Biochemist: The target is a CHAD domain-containing protein from Alphaproteobacteria: MDTKITNCLPTSRAECRARLANLRNDIAAIKAQIAAADIERQGERGRMDPRWFHRAKTALRHKLREVELVMAHMADLPGRKETFKDHLIEVVREDYDDAEWRDVLDEAHRRLNANGGE

The starting nanobody, numbered sequentially along its chain, is: EVQLVESGGGQVETGGSLRLSCQASGSISSDANMAWFRQRPGKEREFVATISLENGYATYGSSVKGRFTISRDNAKSTVYLQMNSLKPEDTAVYYCYAYDDIDNSWGQGTQVTVSS

Predicted structure:
Amino acid sequence: MDTKITNCLPTSRAECRARLANLRNDIAAIKAQIAAADIERQGERGRMDPRWFHRAKTALRHKLREVELVMAHMADLPGRKETFKDHLIEVVREDYDDAEWRDVLDEAHRRLNANGGE
Amino acid sequence: EVQLVESGGGQVETGGSLRLSCQASGSISSDANMAWFRQRPGKEREFVATISLENGYATYGSSVKGRFTISRDNAKSTVYLQMNSLKPEDTAVYYCYAYDDIDNSWGQGTQVTVSS
């Protein structure tokens, strides 16, 4: 029922990075187990249990897929570049009165329309 | 969601033994895998042992093989780590880890201290 919330995509890039760090830790843990089992099989003529191995690989694949989903989602969230632009506008705005700022906005819109709205 | 609670940590002399327990509560698959990891002072968390809840298949990290034994009691939803011939380098926080296809969980850790 609440799997969507625990795997729910975060609303900020910082939260996405935290989720990715946790996912990478989980991936590392599963990979370490698989690696130990594979080394033991190769070095001791041991037997790797197919059911255990399948479970581990499936869990790993699920985690890797979740990383891809979080990364794709993060690309659509406001980034550092967009945040920087917001701060730049705030700093510049402070030096203009309302009439002057209206002129700046009018010119920006004029340039946007001249480019065809691409 | 799976909750994991470790117990059995403590202080023991070199050559001694301890038995750690990890009890799972909540929804855990009957064919999940469970494992022990440890974090020694100044080191990254490292793999100790894993076991399949389905059939008891177990694998060990090279530094503990032959001295540690992982086992399960599915009726109690519990996994054990029997640690024999303990050495000072086994001093660490020991973590239980469980996963199935969908979910995973870490325990809070239990301290094991082996005095020389």
């Amino acid at each position: 029922m609440d799997t969507k919330i625990t795997n729910c995509l975060p609303t900020s890039r910082a939260e996405c990075r935290a989720r990715l760090a946790n996912l990478r830790n989980d991936i590392a843990a599963i990979k370490a187990q698989i690696a130990a089992a594979d080394i033991e099989r190769q070095g001791e003529r041991g037997r790797m249990d197919p059911r255990w191995f399948h479970r581990a690989k499936t869990a790993l694949r699920h985690k890797l897929r979740e990383v891809e989903l979080v990364m794709a989602h993060m690309a659509d969230l406001p980034g550092r570049k967009e945040t920087f632009k917001d701060h730049l506008i705030e700093v510049v705005r402070e030096d203009y009165d309302d009439a002057e700022w209206r002129d700046v906005l009018d010119e920006a819109h004029r340039r946007l329309n001249a480019n065809g709205g691409e | 969601e799976v909750q994991l609670v470790e117990s059995g940590g403590g202080q023991v002399e070199t050559g001694g033994s301890l038995r750690l327990s990890c009890q799972a509560s909540g929804s855990i698959s009957s064919d999940a895998n469970m494992a022990w990891f440890r974090q020694r002072p100044g080191k990254e968390r490292e793999f100790v042992a894993t076991i399949s809840l389905e059939n008891g298949y177990a694998t060990y990290g090279s530094s503990v093989k032959g001295r540690f034994t992982i086992s399960r009691d599915n009726a109690k939803s519990t996994v054990y780590l029997q640690m024999n011939s303990l050495k000072p380098e086994d001093t660490a926080v020991y973590y239980c880890y469980a996963y199935d296809d969908i979910d995973n969980s870490w325990g809070q850790g239990t301290q094991v201290t082996v005095s020389s």

Structural biologist: Every structure and binding outcome here comes from computation, not experiment.

Biochemist: Does the nanobody bind better with Y57→Q and D100→N?

Structural biologist: No, it is predicted to be far worse, so the start remains the parent sequence. The binder's Y57, in CDR2, lies against target M48, D49 and W52, while its D100, in CDR3, only grazes target R55 and A59. The variant cannot be placed reliably. Losing the aromatic ring may be costly, but the two edits cannot be separated.

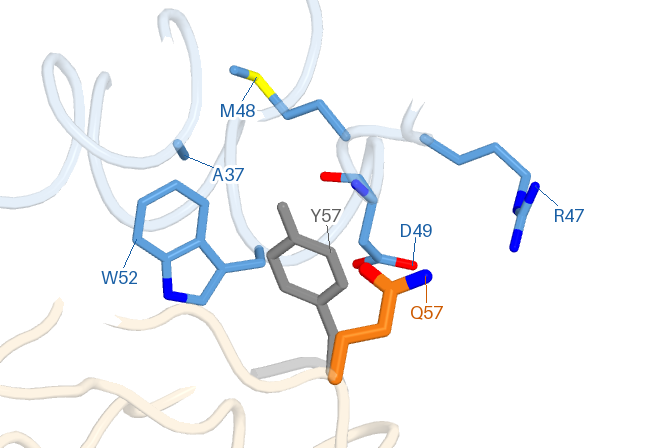
Y57→Q overlaid on the parent pose near target M48, D49 and W52, with the old side chain gray, the new orange and the target blue. Here and below, any dashes link polar atoms that lie close in one sampled model; a bond that most other predictions lack is treated as absent in the text.

Biochemist: Quick check on E54→D with Y57→W: gain, loss or wash?

Structural biologist: A large predicted gain, and this becomes the parent sequence. In CDR2, the shorter acid trades a salt bridge to target R51 for one to R55. Tryptophan keeps the tyrosine's contacts and also reaches target R47, hydrogen bonding to its backbone. Binder T50 gains a hydrogen bond to target W52, though binder T59 leaves target A36. The larger ring plausibly suits this loop, but the credit belongs to the pair.

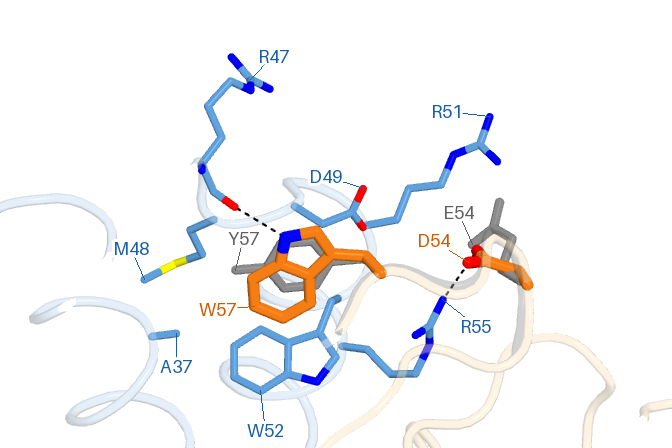
Y57→W and E54→D beside target R47, M48, D49, R51, W52 and R55.

Biochemist: Would D54→R with N104→Y count as affinity maturation?

Structural biologist: No, predicted affinity erodes sharply, and no trustworthy pose emerges. Arginine puts a positive charge where the binder paired with target R55. In CDR3, tyrosine replaces a small amide that hydrogen bonds to target D26 and K63. Repulsion or crowding could be responsible.

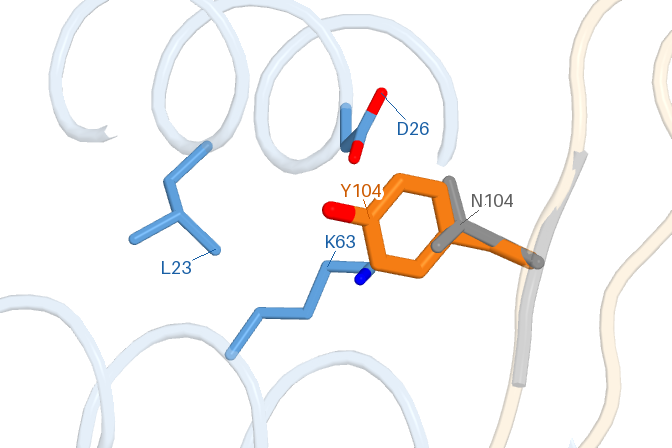
N104→Y overlaid on the parent pose near target D26 and K63.

Biochemist: Is binding better with D100→L and N104→L?

Structural biologist: No, it is modelled as much worse. Binder D100 has little contact to lose, but leucine at 104 cannot reproduce the hydrogen bonds to target D26 and K63. That is a likely cost, although the new arrangement is too uncertain to confirm it.

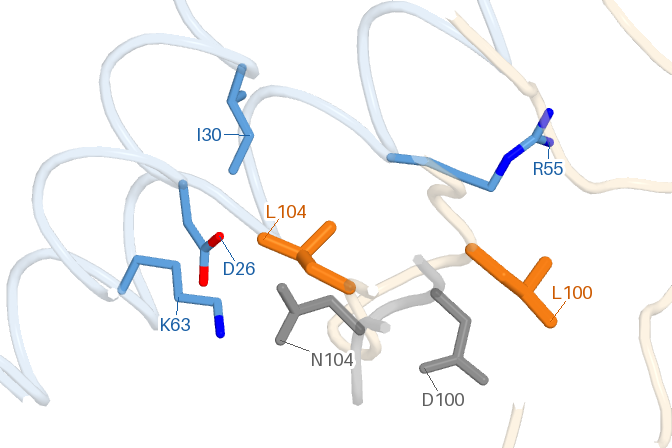
N104→L and D100→L with target D26, I30, R55 and K63.

Biochemist: D31→F and T59→V: gain, loss or wash?

Structural biologist: A heavy predicted loss, with no dependable placement. Binder D31, in CDR1, has a backbone hydrogen bond to target R55, and T59, in CDR2, rests against target A37. Phenylalanine could keep that bond and valine resembles threonine in shape, so the old contacts don't readily explain this.

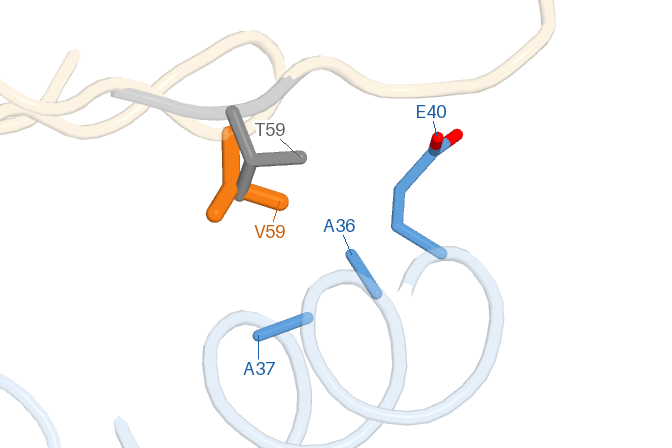
T59→V overlaid on the parent pose near target A36, A37 and E40.

Biochemist: Do Y97→F and D101→V, both in CDR3, mature affinity?

Structural biologist: No, computed affinity drops steeply and the docking becomes uncertain. Binder Y97 leans on target A29, while D101 touches target T58 and has a backbone hydrogen bond with H62. Both edits strip out polar groups, which might help shape the loop, but those contacts don't settle the cause.

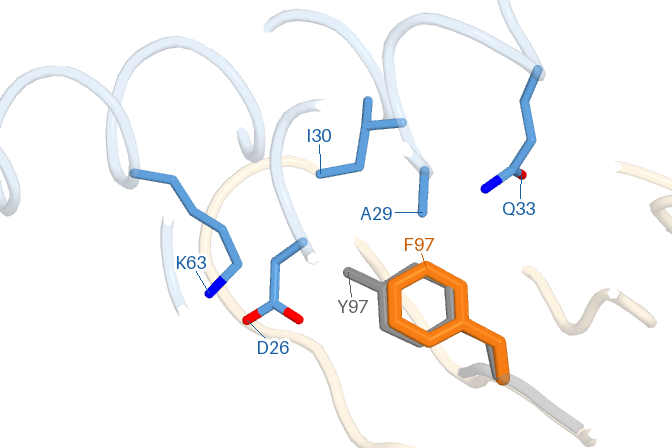
Y97→F overlaid on the parent pose near target D26, A29 and Q33.

Biochemist: Does it bind better with T50→Y and I102→Y?

Structural biologist: No, the prediction is far worse, without a credible pose. Binder T50, in CDR2, fits against target Q33 and W52 and hydrogen bonds to both, whereas I102, in CDR3, has no lasting contact. I suspect tyrosine is too bulky for position 50.

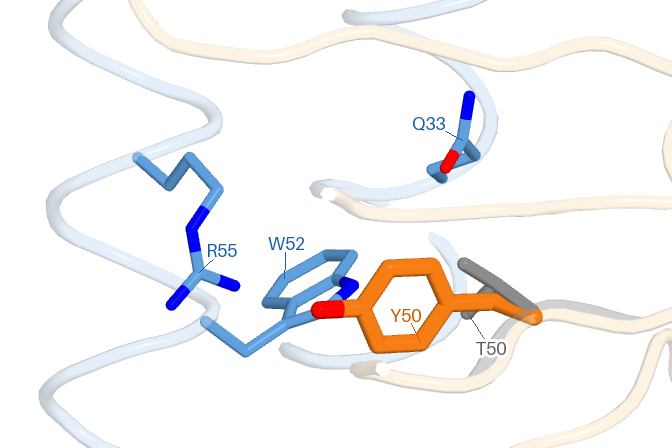
T50→Y overlaid on the parent pose near target Q33, W52 and R55.

Biochemist: Is S52→N with N104→S a gain, a loss or a wash?

Structural biologist: A large predicted loss, and the binder's position is unresolved. Its S52, in CDR2, touches target W52 and hydrogen bonds to R55, while its N104 links target D26 and K63. Both replacements stay polar, suggesting that length and geometry matter at one or both sites.

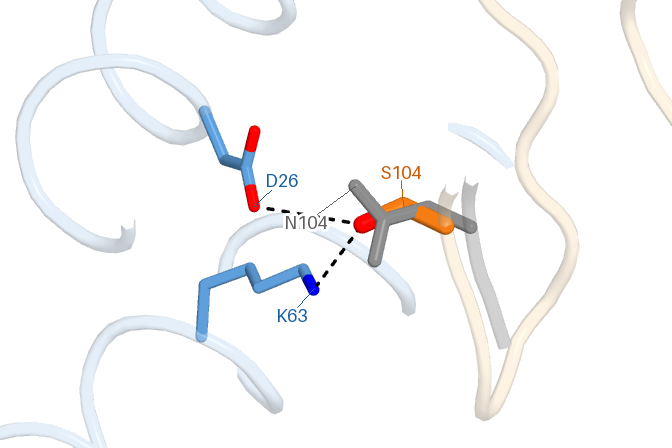
N104→S with target D26 and K63.

Biochemist: Would N33→I with W57→Y be affinity-maturing?

Structural biologist: No, expected affinity falls a long way, with no reliable complex. Binder N33, in CDR1, hydrogen bonds to target R55 and the backbone of W52, which isoleucine's side chain cannot do. Restoring tyrosine at 57 probably also gives up the reach to target R47.

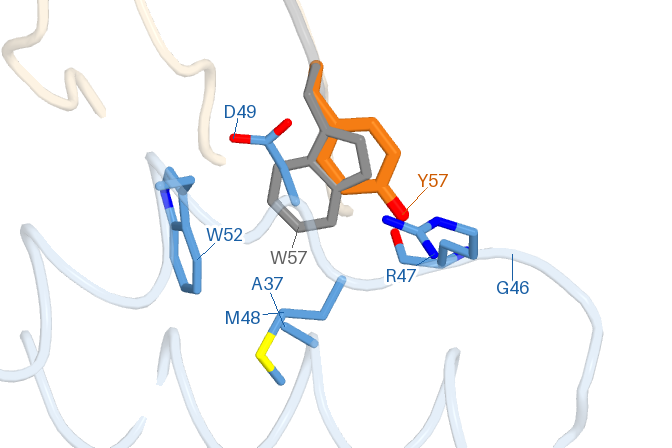
W57→Y overlaid on the parent pose near target R47, M48, D49 and W52.

Biochemist: Does binding improve with D31→Y and S52→W?

Structural biologist: No, it is computed to be much worse. The binder moves, and neither new ring keeps hold of the target. Both positions lose their hydrogen bonds to target R55, and binder N33 comes away from target W52 and R55. This patch may lack room for the added bulk.

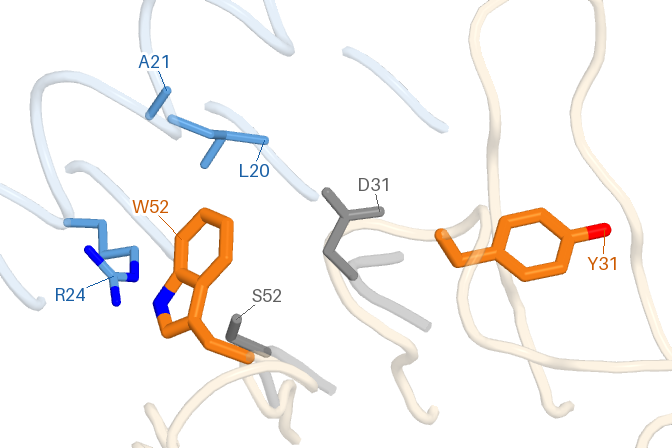
S52→W and D31→Y, with the old binder overlaid on the new pose, near target L20, A21 and R24.

Biochemist: Gain, loss or wash for W57→M with T59→Y?

Structural biologist: A big predicted loss. The new tyrosine touches target A37, E40 and W52 and hydrogen bonds to the D49 backbone. But methionine retains only a contact with target R47, and binder N33 and T50 lose hydrogen bonds to target W52. The tyrosine's additions apparently cannot make up for what is lost around the tryptophan.

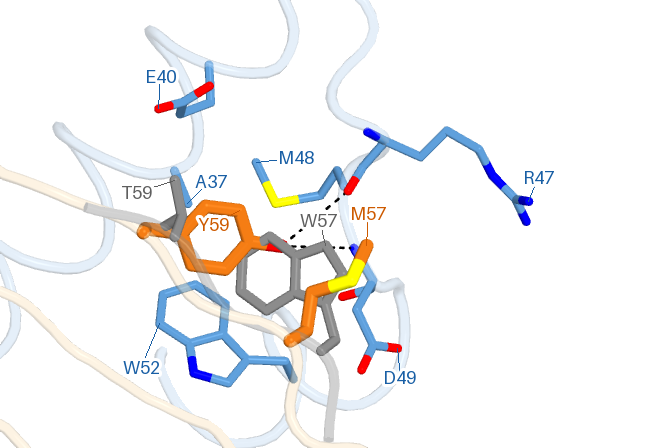
T59→Y and W57→M beside target A37, E40, R47, D49 and W52.

Biochemist: Do D31→R and A32→L, in CDR1, mature affinity?

Structural biologist: No, they erode it severely in the prediction. Arginine keeps the backbone hydrogen bond to target R55 but brings a like charge alongside it, and leucine loses alanine's faint contact there. Binder W57 and T59 gain some packing, yet N33 and T50 lose hydrogen bonds to target W52. I infer that the fit around target W52 and R55 is disturbed.

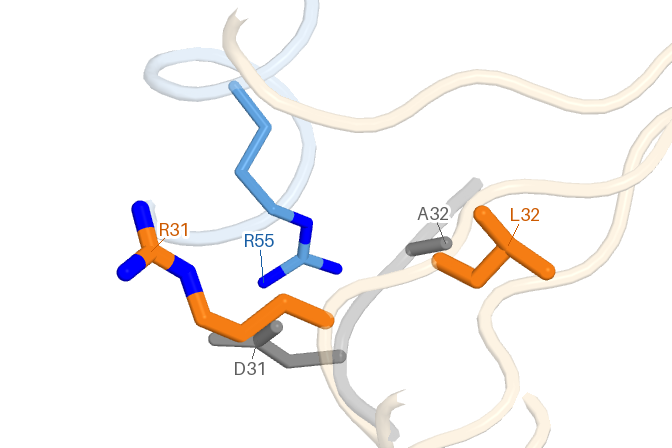
D31→R and A32→L beside target R55.

Biochemist: Does the nanobody bind better with N33→V and Y97→L?

Structural biologist: No, far worse by prediction, and it finds no convincing position. Valine removes the amide that bonds to target W52 and R55, and leucine removes the ring against target A29. Either could account for it.

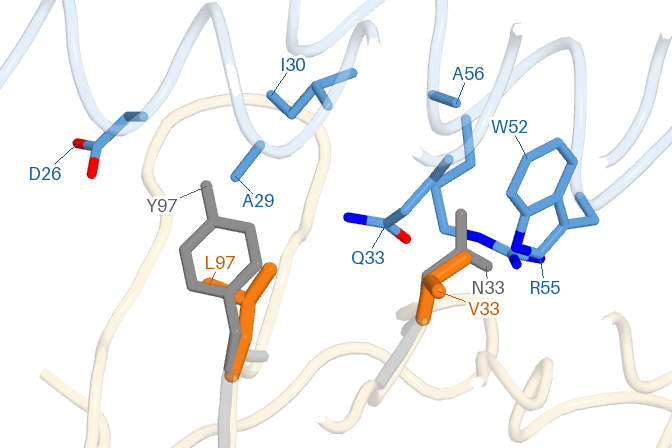
N33→V and Y97→L overlaid on the parent pose near target A29, Q33, W52 and R55.

Biochemist: What about N33→A with S52→R: gain, loss or wash?

Structural biologist: A steep computed loss, with the pose in doubt. Both original side chains touch target W52 and hydrogen bond to R55. Alanine has no polar group to offer, and arginine brings length and positive charge toward target R51 and R55, probably a poor match.

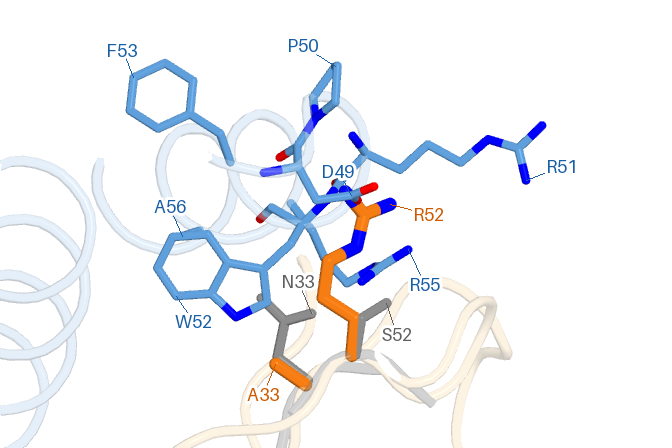
N33→A and S52→R overlaid on the parent pose near target R51, W52 and R55.

Biochemist: Is N33→I with I102→T an affinity-maturing change?

Structural biologist: No, modelled affinity is much weaker, and the complex is poorly defined. Since binder I102 makes no persistent contact, suspicion falls on losing N33's hydrogen bonds to target W52 and R55. An effect on the shape of CDR3 remains possible.

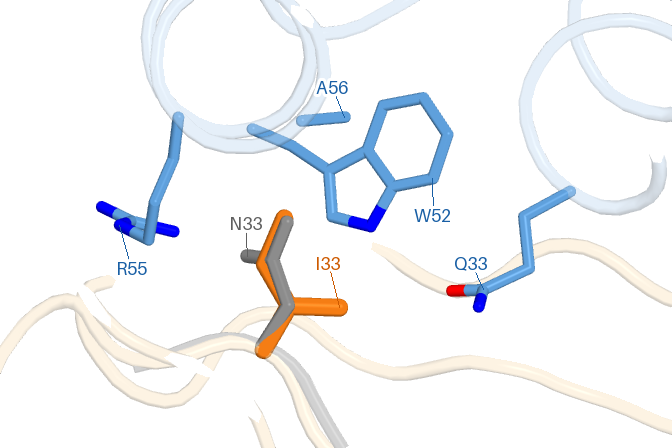
N33→I overlaid on the parent pose near target Q33, W52 and R55.

Biochemist: Does it bind better with A58→N and Y99→W?

Structural biologist: Yes, it is predicted to bind better, and this becomes the parent sequence. In CDR3, tryptophan keeps tyrosine's hydrogen bond to target Q33 and its packing with Q33, A56 and A59, and adds W52. In CDR2, position 58 goes from no regular contact to brushing target E40. Binder W57 gains target A37, D31 loses its backbone bond to target R55, and N33 trades its packing and backbone bond with target W52 for a different hydrogen bond to that residue. Better filling by the larger ring is the likeliest explanation, though neither edit appears alone.

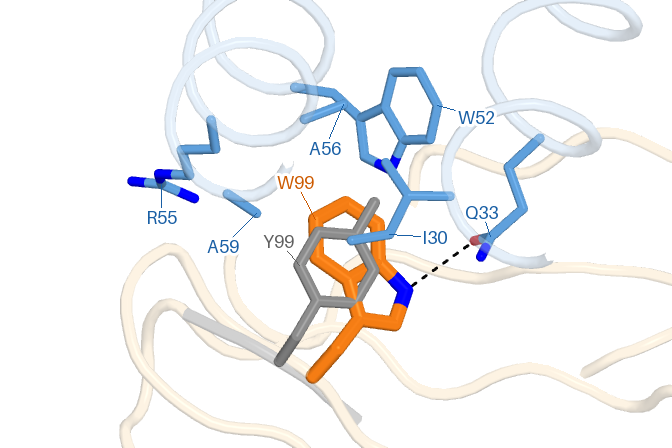
Y99→W among target Q33, W52, A56 and A59.

Biochemist: D54→Y and T59→I: gain, loss or wash?

Structural biologist: A predicted wash, so the parent sequence stays. Tyrosine gives up salt bridges to target R51 and R55 and lies against R51 instead. Isoleucine loses a hydrogen bond to target E40 but touches A36, A37 and E40. Meanwhile binder D31 pairs with target R51 and binder D101 with R55, which may compensate for the missing acid.

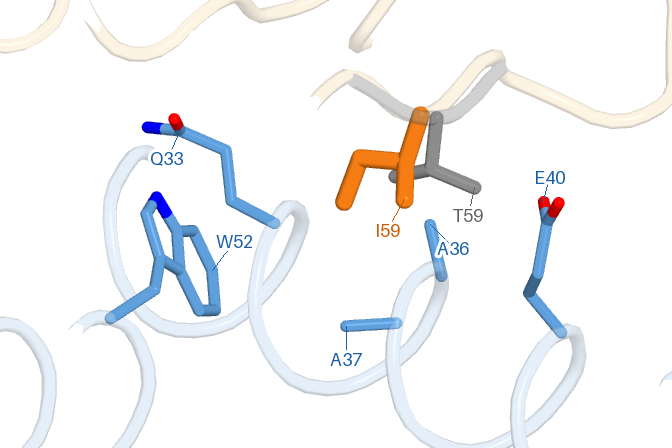
T59→I beside target A36, A37 and E40.

Biochemist: Would W57→Y with N104→D mature affinity?

Structural biologist: No, predicted affinity erodes badly. The binder relocates, both edited positions come off the target, and binder D54 loses its salt bridge to target R55. Aspartate at 104 might be repelled by target D26, while the smaller ring at 57 offers less surface to the loop around target M48.

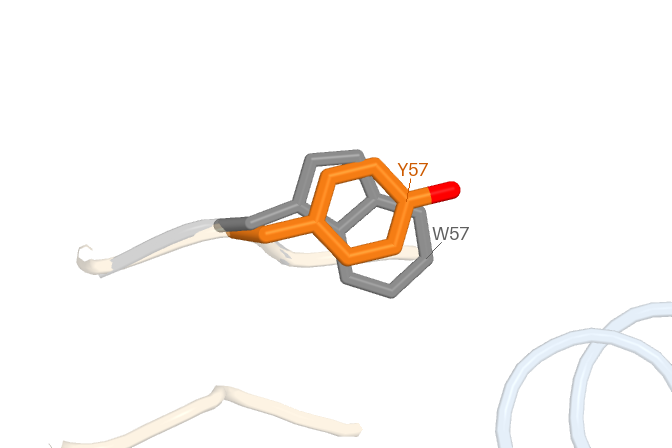
W57→Y, with the old binder overlaid on the new pose and no target residue near enough to draw.

Biochemist: Is binding better with N33→F and T50→H?

Structural biologist: No, it is expected to be far worse. Phenylalanine lies against target W52 and R55 but loses the hydrogen bond to W52. Histidine bonds to target W52 while abandoning Q33. Binder D54 loses both salt bridges, although D31 and D101 pick up bonds to target R55. Two rings in place of small polar residues may distort the fit.

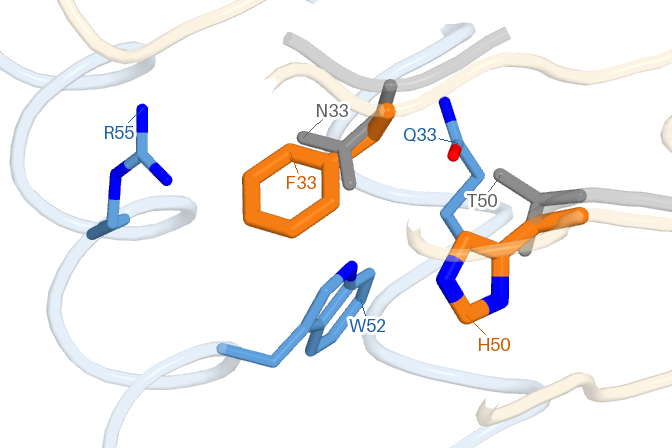
T50→H and N33→F beside target Q33, W52 and R55.

Biochemist: Which design comes out best overall?

Structural biologist: The one carrying E54→D, Y57→W, A58→N and Y99→W. It is predicted to bind far better than the start, with moderate confidence in its interface: EVQLVESGGGQVETGGSLRLSCQASGSISSDANMAWFRQRPGKEREFVATISLDNGWNTYGSSVKGRFTISRDNAKSTVYLQMNSLKPEDTAVYYCYAWDDIDNSWGQGTQVTVSS

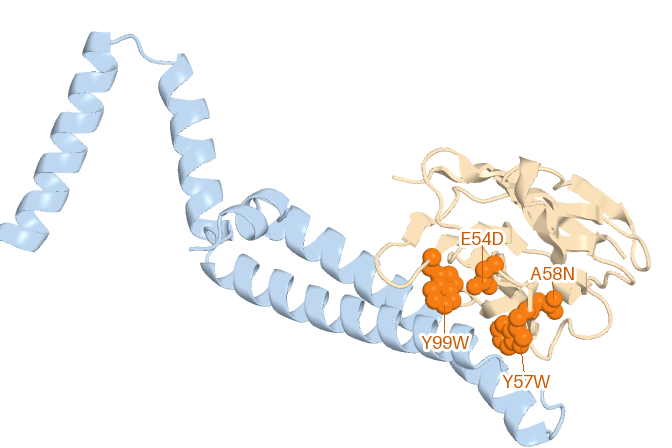
The final complex, with the target pale blue, the binder pale orange and side chains that differ from the start as orange spheres.

Biochemist: So what does this target want from a binder?

Structural biologist: The predictions favor tryptophans at binder positions 57 and 99, both touching target W52. The first covers the target's R47 to D49 loop, and the second sits against helical Q33, A56 and A59. Binder F37, F47, Y97 and W106 add aromatic cover over target A29, Q33 and A36.

Around these, the models favor compact polar side chains: binder N33 bonding to target W52, T50 to Q33, N55 to D49, and N104 to D26 beside K63, with a small serine at 52. Binder acids at 31, 54 and 101 suit target R51 and R55, and binder K65 pairs with target E40. There is some latitude, since tyrosine at 54 together with isoleucine at 59 leaves predicted binding about level.

The predictions argue against arginine facing the target's arginines, hydrophobic residues at binder position 33, bulk at 50 or 52, smaller residues at 57, and replacing N104. Because every step pairs two edits, each preference is an inference rather than an isolated effect.